Mutating a minibinder against Immunity protein 26

The target is Immunity protein 26 from Pseudomonadota, or possibly one domain of it: MNGARVTKNGSSRRQAPRAGDVFAIPLRARGYGFGRLLYLDGRWRLAEFFACFRKTPEFSNDILEAHRAMPVHNIVTLPIESGDWPVVARNTDVSSIDLESLKFYRGLKGARSSVELNGTSEAITEQAAANMASSMPQFPEYISDVLFEKLDELGITNAD

The starting design is a 63-residue minibinder: MSYKEEIEELLEKIEKSENIEEKVELLYEAFEVLNGNSSLDDDDIKFYKEFEKLQKKYHRYII

The predicted pose of the binder on its target:
């Protein structure tokens, strides 16, 4: 998907992703899912993903009222910056999100720990880790696949 | 030393390491360096693609 970006003005400049950006994710050439950036610092680029699916990458406030399709993930923001996942709203209010309560797993199987944004870390079992997203940034193909699978499980990928 | 040279050194250390735990920790460090400095030029994109390859390679130890 290629929108009307600044590239048509003879200037190629990528926009920095920011907390509060809502972005659209083209899924399986059938429509769009939606995510929102919550927090960016160092290697953390956290996004939430809404349980909604639309034929067009258009923002509406009811997207923000949808349930979440999957846990908050640490992501690689490359497609947001390139425009492959177009930003469809900016400066949305993320202040109600309790970022300090988020936990992610780190480390190898058998030696897992949880990590928090403030650096707090503690050893955890594999069972506890199974309920967390990885602290390793996840690449766009993985995010797209998992999001589509979750939306499909919810029966909402029939955008007809 | 530029951040790109720092990433190249981290990737070299990953390649040379014989310890999977060390490789994974170096990959986390490489993400930190790239995310903190990236302007998404061609070199940055190539680095992200290399990180993706490494993450897939180490998948069975992490996931």
């Amino acid at each position: 998907m290629n929108g009307a970006r600044v590239t048509k003005n003879g200037s190629s400049r990528r926009q920095a992703p920011r907390a509060g950006d809502v972005f659209a994710i083209p899924l399986r050439a059938r429509g769009y899912g939606f995510g929102r950036l919550l927090y960016l610092d160092g290697r953390w680029r956290l996004a939430e993903f809404f349980a909604c699916f639309r034929k067009t990458p258009e923002f509406s406030n009811d997207i923000l009222e949808a349930h979440r399709a999957m846990p908050v993930h640490n992501i690689v923001t490359l497609p947001i910056e390139s425009g492959d996942w177009p930003v469809v709203a900016r400066n949305t209010d993320v202040s109600s999100i309790d970022l300090e309560s988020l936990k992610f797993y780190r480390g190898l199987k058998g030696a897992r720990s949880s990590v928090e944004l403030n650096g707090t870390s503690e050893a955890i079992t594999e069972q506890a880790a199974a309920n967390m997203a990885s602290s390793m940034p996840q690449f766009p193909e993985y995010i797209s696949d998992v999001l589509f699978e979750k939306l499909d499980e919810l029966g909402i990928t029939n955008a007809d | 030393m530029s951040y790109k040279e720092e990433i190249e050194e981290l990737l070299e250390k990953i390649e040379k390491s014989e310890n999977i735990e060390e490789k994974v920790e170096l990959l986390y460090e490489a993400f930190e360096v790239l995310n903190g400095n990236s302007s998404l030029d061609d070199d940055d994109i190539k680095f992200y693609k290399e990180f993706e390859k490494l993450q897939k390679k180490y998948h069975r130890y992490i996931i």

The target's site is mostly loops, with hydrophobic L108, M136, P137 and F139 among basic R14, R43, R45 and R106 and acidic E81 and E141. The binder meets it mainly with helices 2 and 3. All structures and outcomes here are computed, and none is measured. Each variant is made from, and compared with, the best design so far, called the incumbent.

Binder E52, in helix 3, rests on target F139, near the like-charged E141. Which way does predicted affinity move with E52→W?

Result: Downward. W52 lies against both F139 and E141, but the bulky ring may fit too poorly to profit from removing the repulsion.

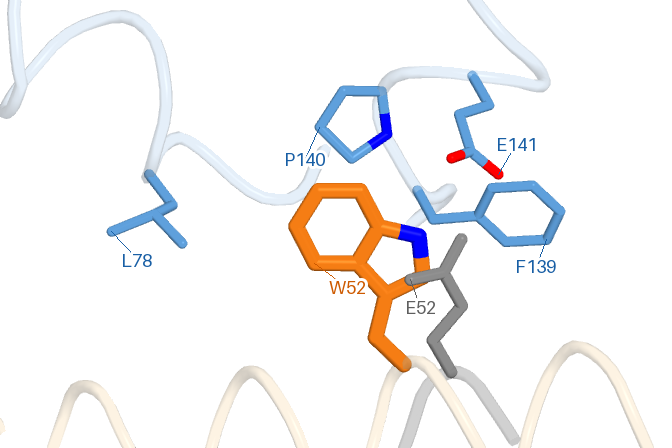
E52→W, with the old side chain gray, the new one orange, and target L78, F139, P140 and E141 blue. Only one of the repeated predictions is pictured each time, with dashes for its possible hydrogen bonds; the description keeps to bonds found in a majority of the models.

E52→Y puts a smaller ring in place of the same glutamate beside target F139. What is the expected effect on binding?

Result: Binding is expected to weaken. Y52 still touches F139, but binder Q55 loses its hydrogen bond to the backbone of target P137. Aromatic rings seem ill suited to position 52.

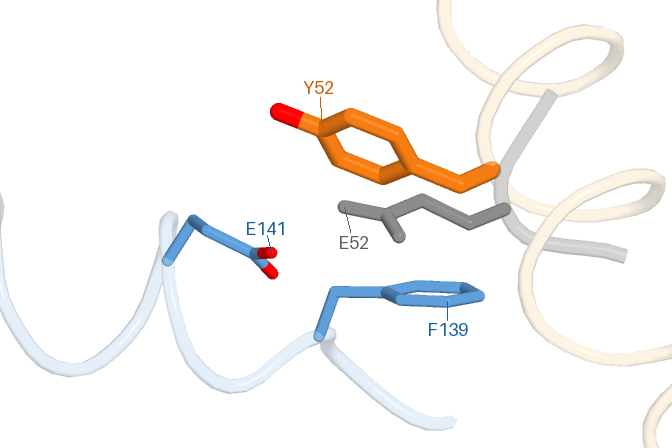
E52→Y with target F139 and E141.

E52→R reverses the charge next to target E141. Is it predicted to harm or help the complex?

Result: Neither, so E52 stays. R52 keeps the F139 contact and forms a salt bridge with E141, a benefit perhaps offset by Q55 again losing its hydrogen bond.

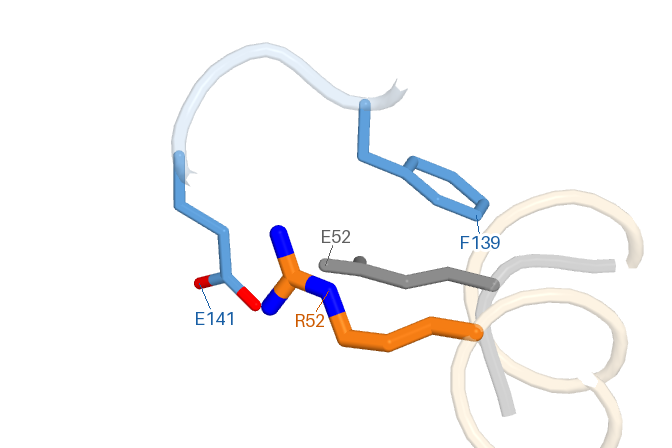
E52→R with target F139 and E141.

Binder E32, in helix 2, touches target G42 and hydrogen-bonds to the R43 backbone. Is E32→Q a gain, a loss or neutral for predicted binding?

Result: Neutral, and it is not kept. Q32 lies against R43 and hydrogen-bonds to it, while binder N35 loses its contacts there. An amide apparently serves about as well as the acid.

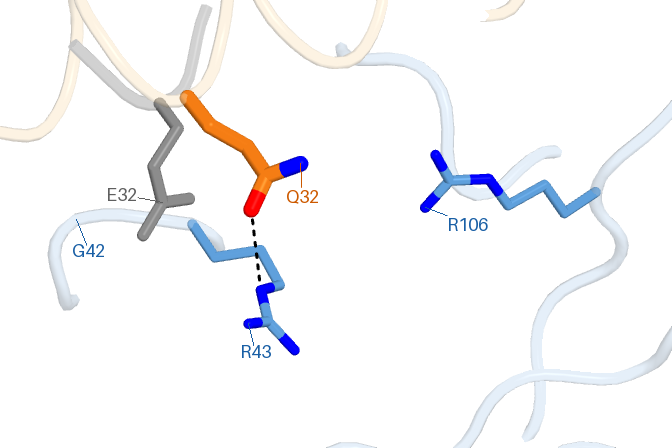
E32→Q with target G42, R43 and R106.

Binder K56, in helix 3, only grazes target E141. Where does modelled affinity go with K56→R?

Result: It stays about level, and K56 remains. The longer arginine forms a salt bridge with E141, but such surface pairs often add little because water competes for both charges.

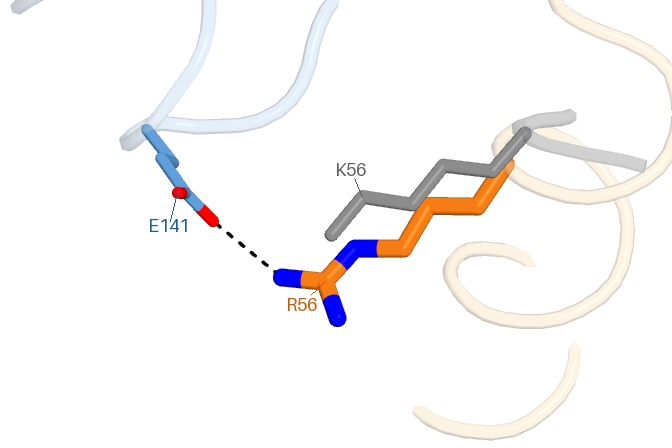
K56→R with target E141.

Binder L27, in helix 2, sits against target M136. In brief, what should L27→A do to binding?

Result: It is expected to diminish binding. Alanine scarcely reaches M136, and the lost hydrophobic packing probably matters, although several polar contacts also shift.

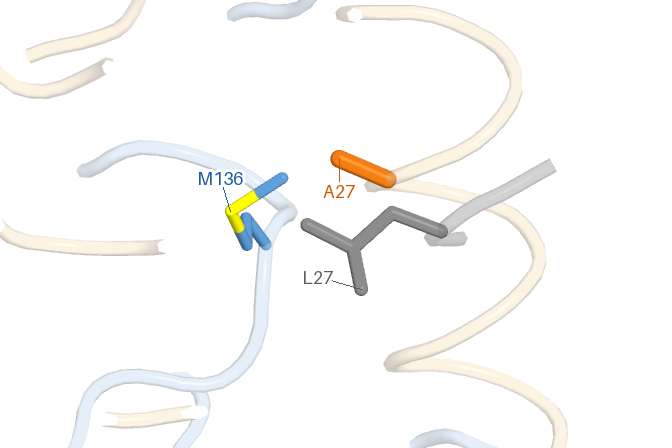
L27→A with target M136.

Binder I62, at the end of helix 3, hydrogen-bonds through its backbone to target R112. Is I62→V harmful or helpful to the modelled complex?

Result: Roughly neutral, so I62 stays. Valine keeps the bond, as one might expect of a main-chain contact.

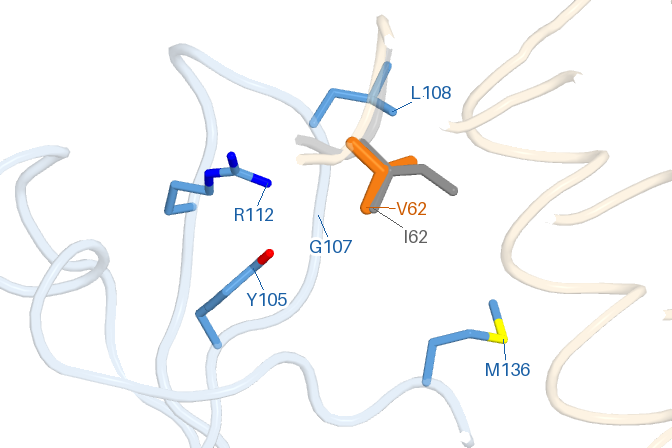
I62→V with target Y105, G107, L108, R112 and M136.

Binder L40, in a loop, touches target R14, L78 and E81, and its backbone hydrogen-bonds to R14. How would you label L40→K for predicted binding: gain, loss or neutral?

Result: Gain, and this variant becomes the incumbent. K40 has no lasting contact with the target. Instead, binder D44 and D42 form salt bridges with R14, and binder I45 packs against it. The benefit seems indirect, arising from a rearrangement that gives this arginine acidic partners.

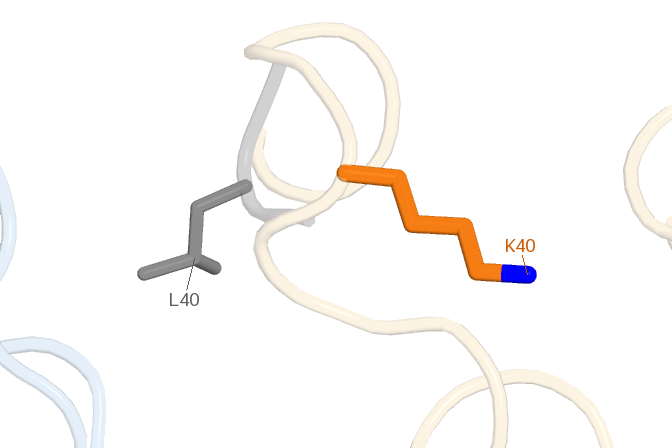
L40→K, with the old binder laid onto the new pose and no target residue near enough to draw.

Binder N35, in helix 2, touches target R43 and R45, hydrogen-bonding to the backbone of R43 and, through its own backbone, to R45. In which direction does N35→I move predicted affinity?

Result: Downward. Isoleucine touches both arginines but makes neither bond, and the new contacts with target R14 vanish. The position probably needs a polar side chain.

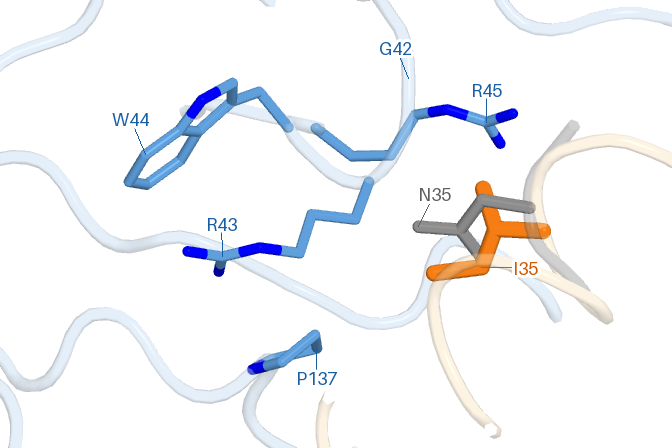
N35→I with target G42, R43, W44, R45 and P137.

Binder V24, in helix 2, nestles against target L108. What effect on binding is expected from V24→M?

Result: A large predicted weakening. Methionine leaves L108 and only brushes target M136, and the R14 contacts are lost. The long side chain likely cannot fit where compact valine does.

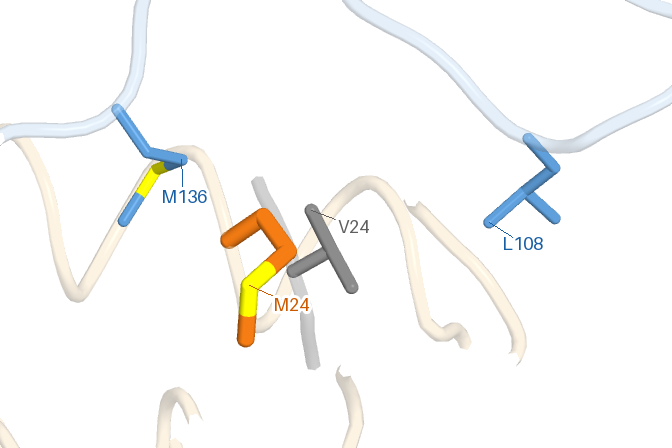
V24→M with target L108 and M136.

Binder E25, in helix 2, forms a salt bridge with target R106. Does E25→R help or harm the computed complex?

Result: It harms it. R25 finds no stable partner on the target, presumably because an attraction has become a repulsion.

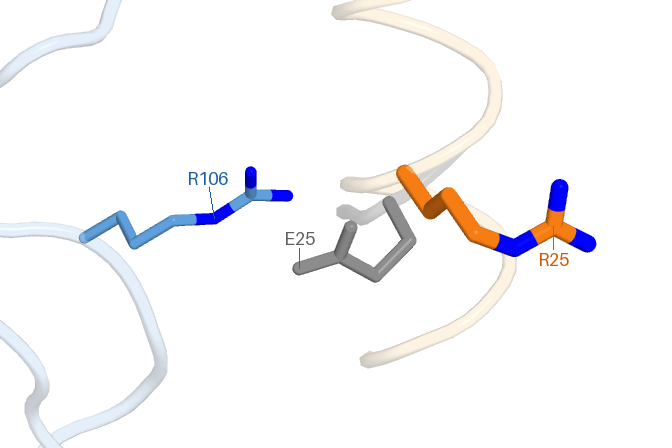
E25→R with target R106.

Binder Q55, in helix 3, lies against target M136 and F139 and hydrogen-bonds to the P137 backbone. Does Q55→M count as a predicted gain, a loss or neutral?

Result: A large loss. Methionine preserves the packing but cannot donate the hydrogen bond, and the R14 contacts go too. E52→R loses the same bond at no net cost, so that bond alone may not explain the size of the drop.

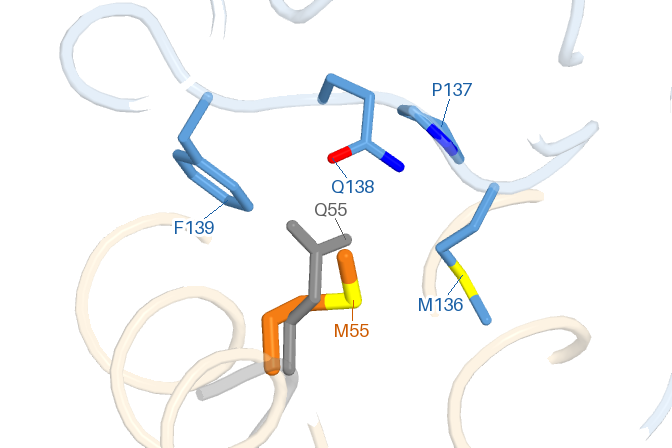
Q55→M with target M136, P137, Q138 and F139.

In the incumbent, binder E32 rests against target R43. Which way does computed affinity move with E32→K?

Result: Downward. K32 still touches R43, but binder N35 loses its bond to that residue's backbone, among other changes. Since uncharged glutamine is tolerated in the earlier variant, the likely problem is positive charge among the target's arginines.

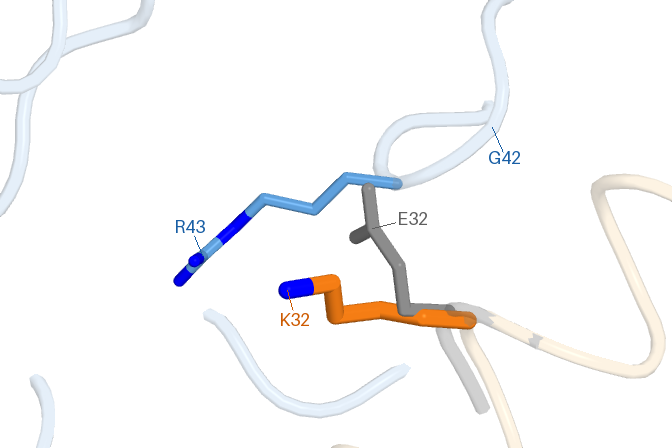
E32→K with target G42 and R43.

Binder K56 forms a salt bridge with target E141 in the incumbent. What is K56→E expected to do to binding?

Result: It is expected to reduce it. E56 holds no steady contact, and binder Q55 loses its bond to target P137. With arginine tolerated and glutamate not, E141 seems to favor a positive neighbor at this position.

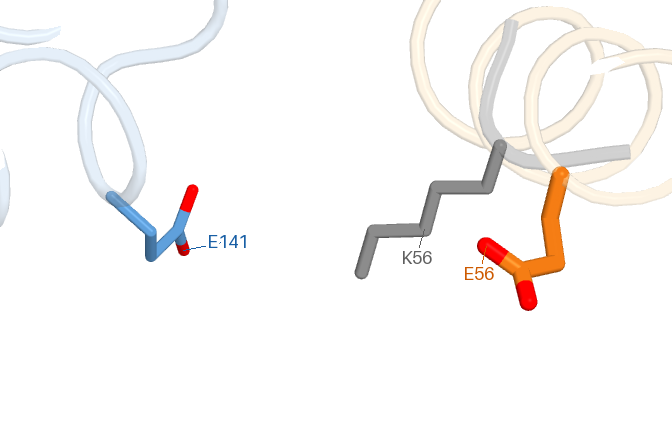
K56→E with target E141.

Binder Y48, in helix 3, spans target V76, L78 and F139. Is Y48→I predicted to be harmful or helpful?

Result: Very harmful. Isoleucine touches the same three residues, so the local contacts do not explain it. The R14 salt bridges and binder E21's contact with target L108 are lost, suggesting that the broad ring helps set the binder's orientation.

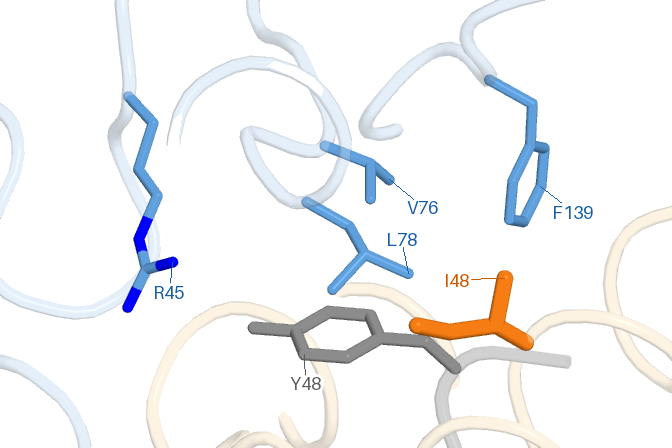
Y48→I with target R45, V76, L78 and F139.

Binder I63, at the C-terminus, hydrogen-bonds through its backbone to target K109. For modelled binding, is I63→H a gain, a loss or neutral?

Result: Gain, and the mutation is kept. H63 hydrogen-bonds to target Y105, rests on Y142 and makes a backbone bond to R112 in place of K109. Binder I20, Y28 and F51 also gain contacts, while L27 leaves target M136. Histidine probably suits the two tyrosines because its ring can both pack and hydrogen-bond.

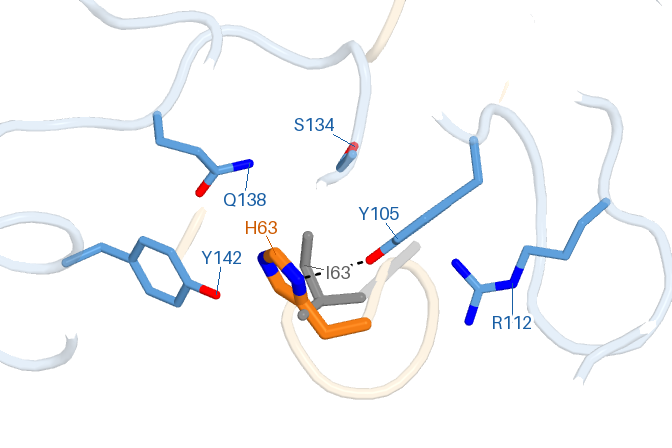
I63→H with target Y105, R112, S134, Q138 and Y142.

The best design carries L40→K and I63→H. Its interface is modelled with confidence, and it is predicted to bind far better than the start: MSYKEEIEELLEKIEKSENIEEKVELLYEAFEVLNGNSSKDDDDIKFYKEFEKLQKKYHRYIH

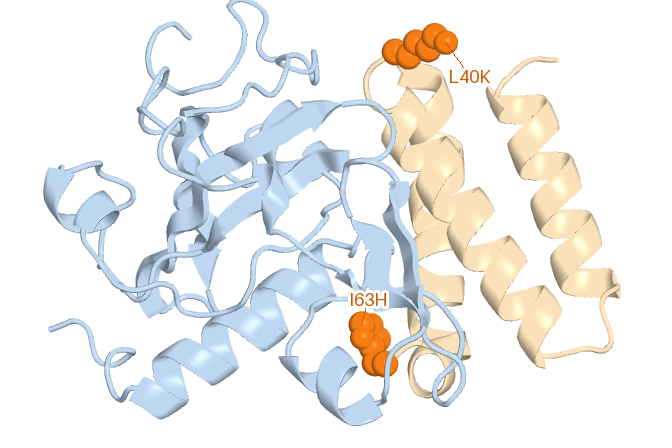
The final complex, with the target pale blue, the binder pale orange, and the side chains changed by L40→K and I63→H as orange spheres.

The predictions favor a binder that covers the target's hydrophobic patches with well-fitted side chains: compact V24 on target L108, aromatic Y28 and F31 around M136, and the broad Y48 ring across V76, L78 and F139. They favor amides at binder positions 35 and 55 to bond with the target's backbone, and a polar ring at 63 for its tyrosines. Charge is best matched with an acid at 25 for target R106, a base at 56 for E141, and glutamate or glutamine at 32. Lysine is preferred to leucine at 40, apparently because it lets nearby acids such as D44 reach target R14.

The changes predicted to cost most are methionine at 24 or 55 and isoleucine at 48. Also disfavored are alanine at 27, isoleucine at 35, tryptophan or tyrosine at 52, and charge reversal at 25, 32 or 56.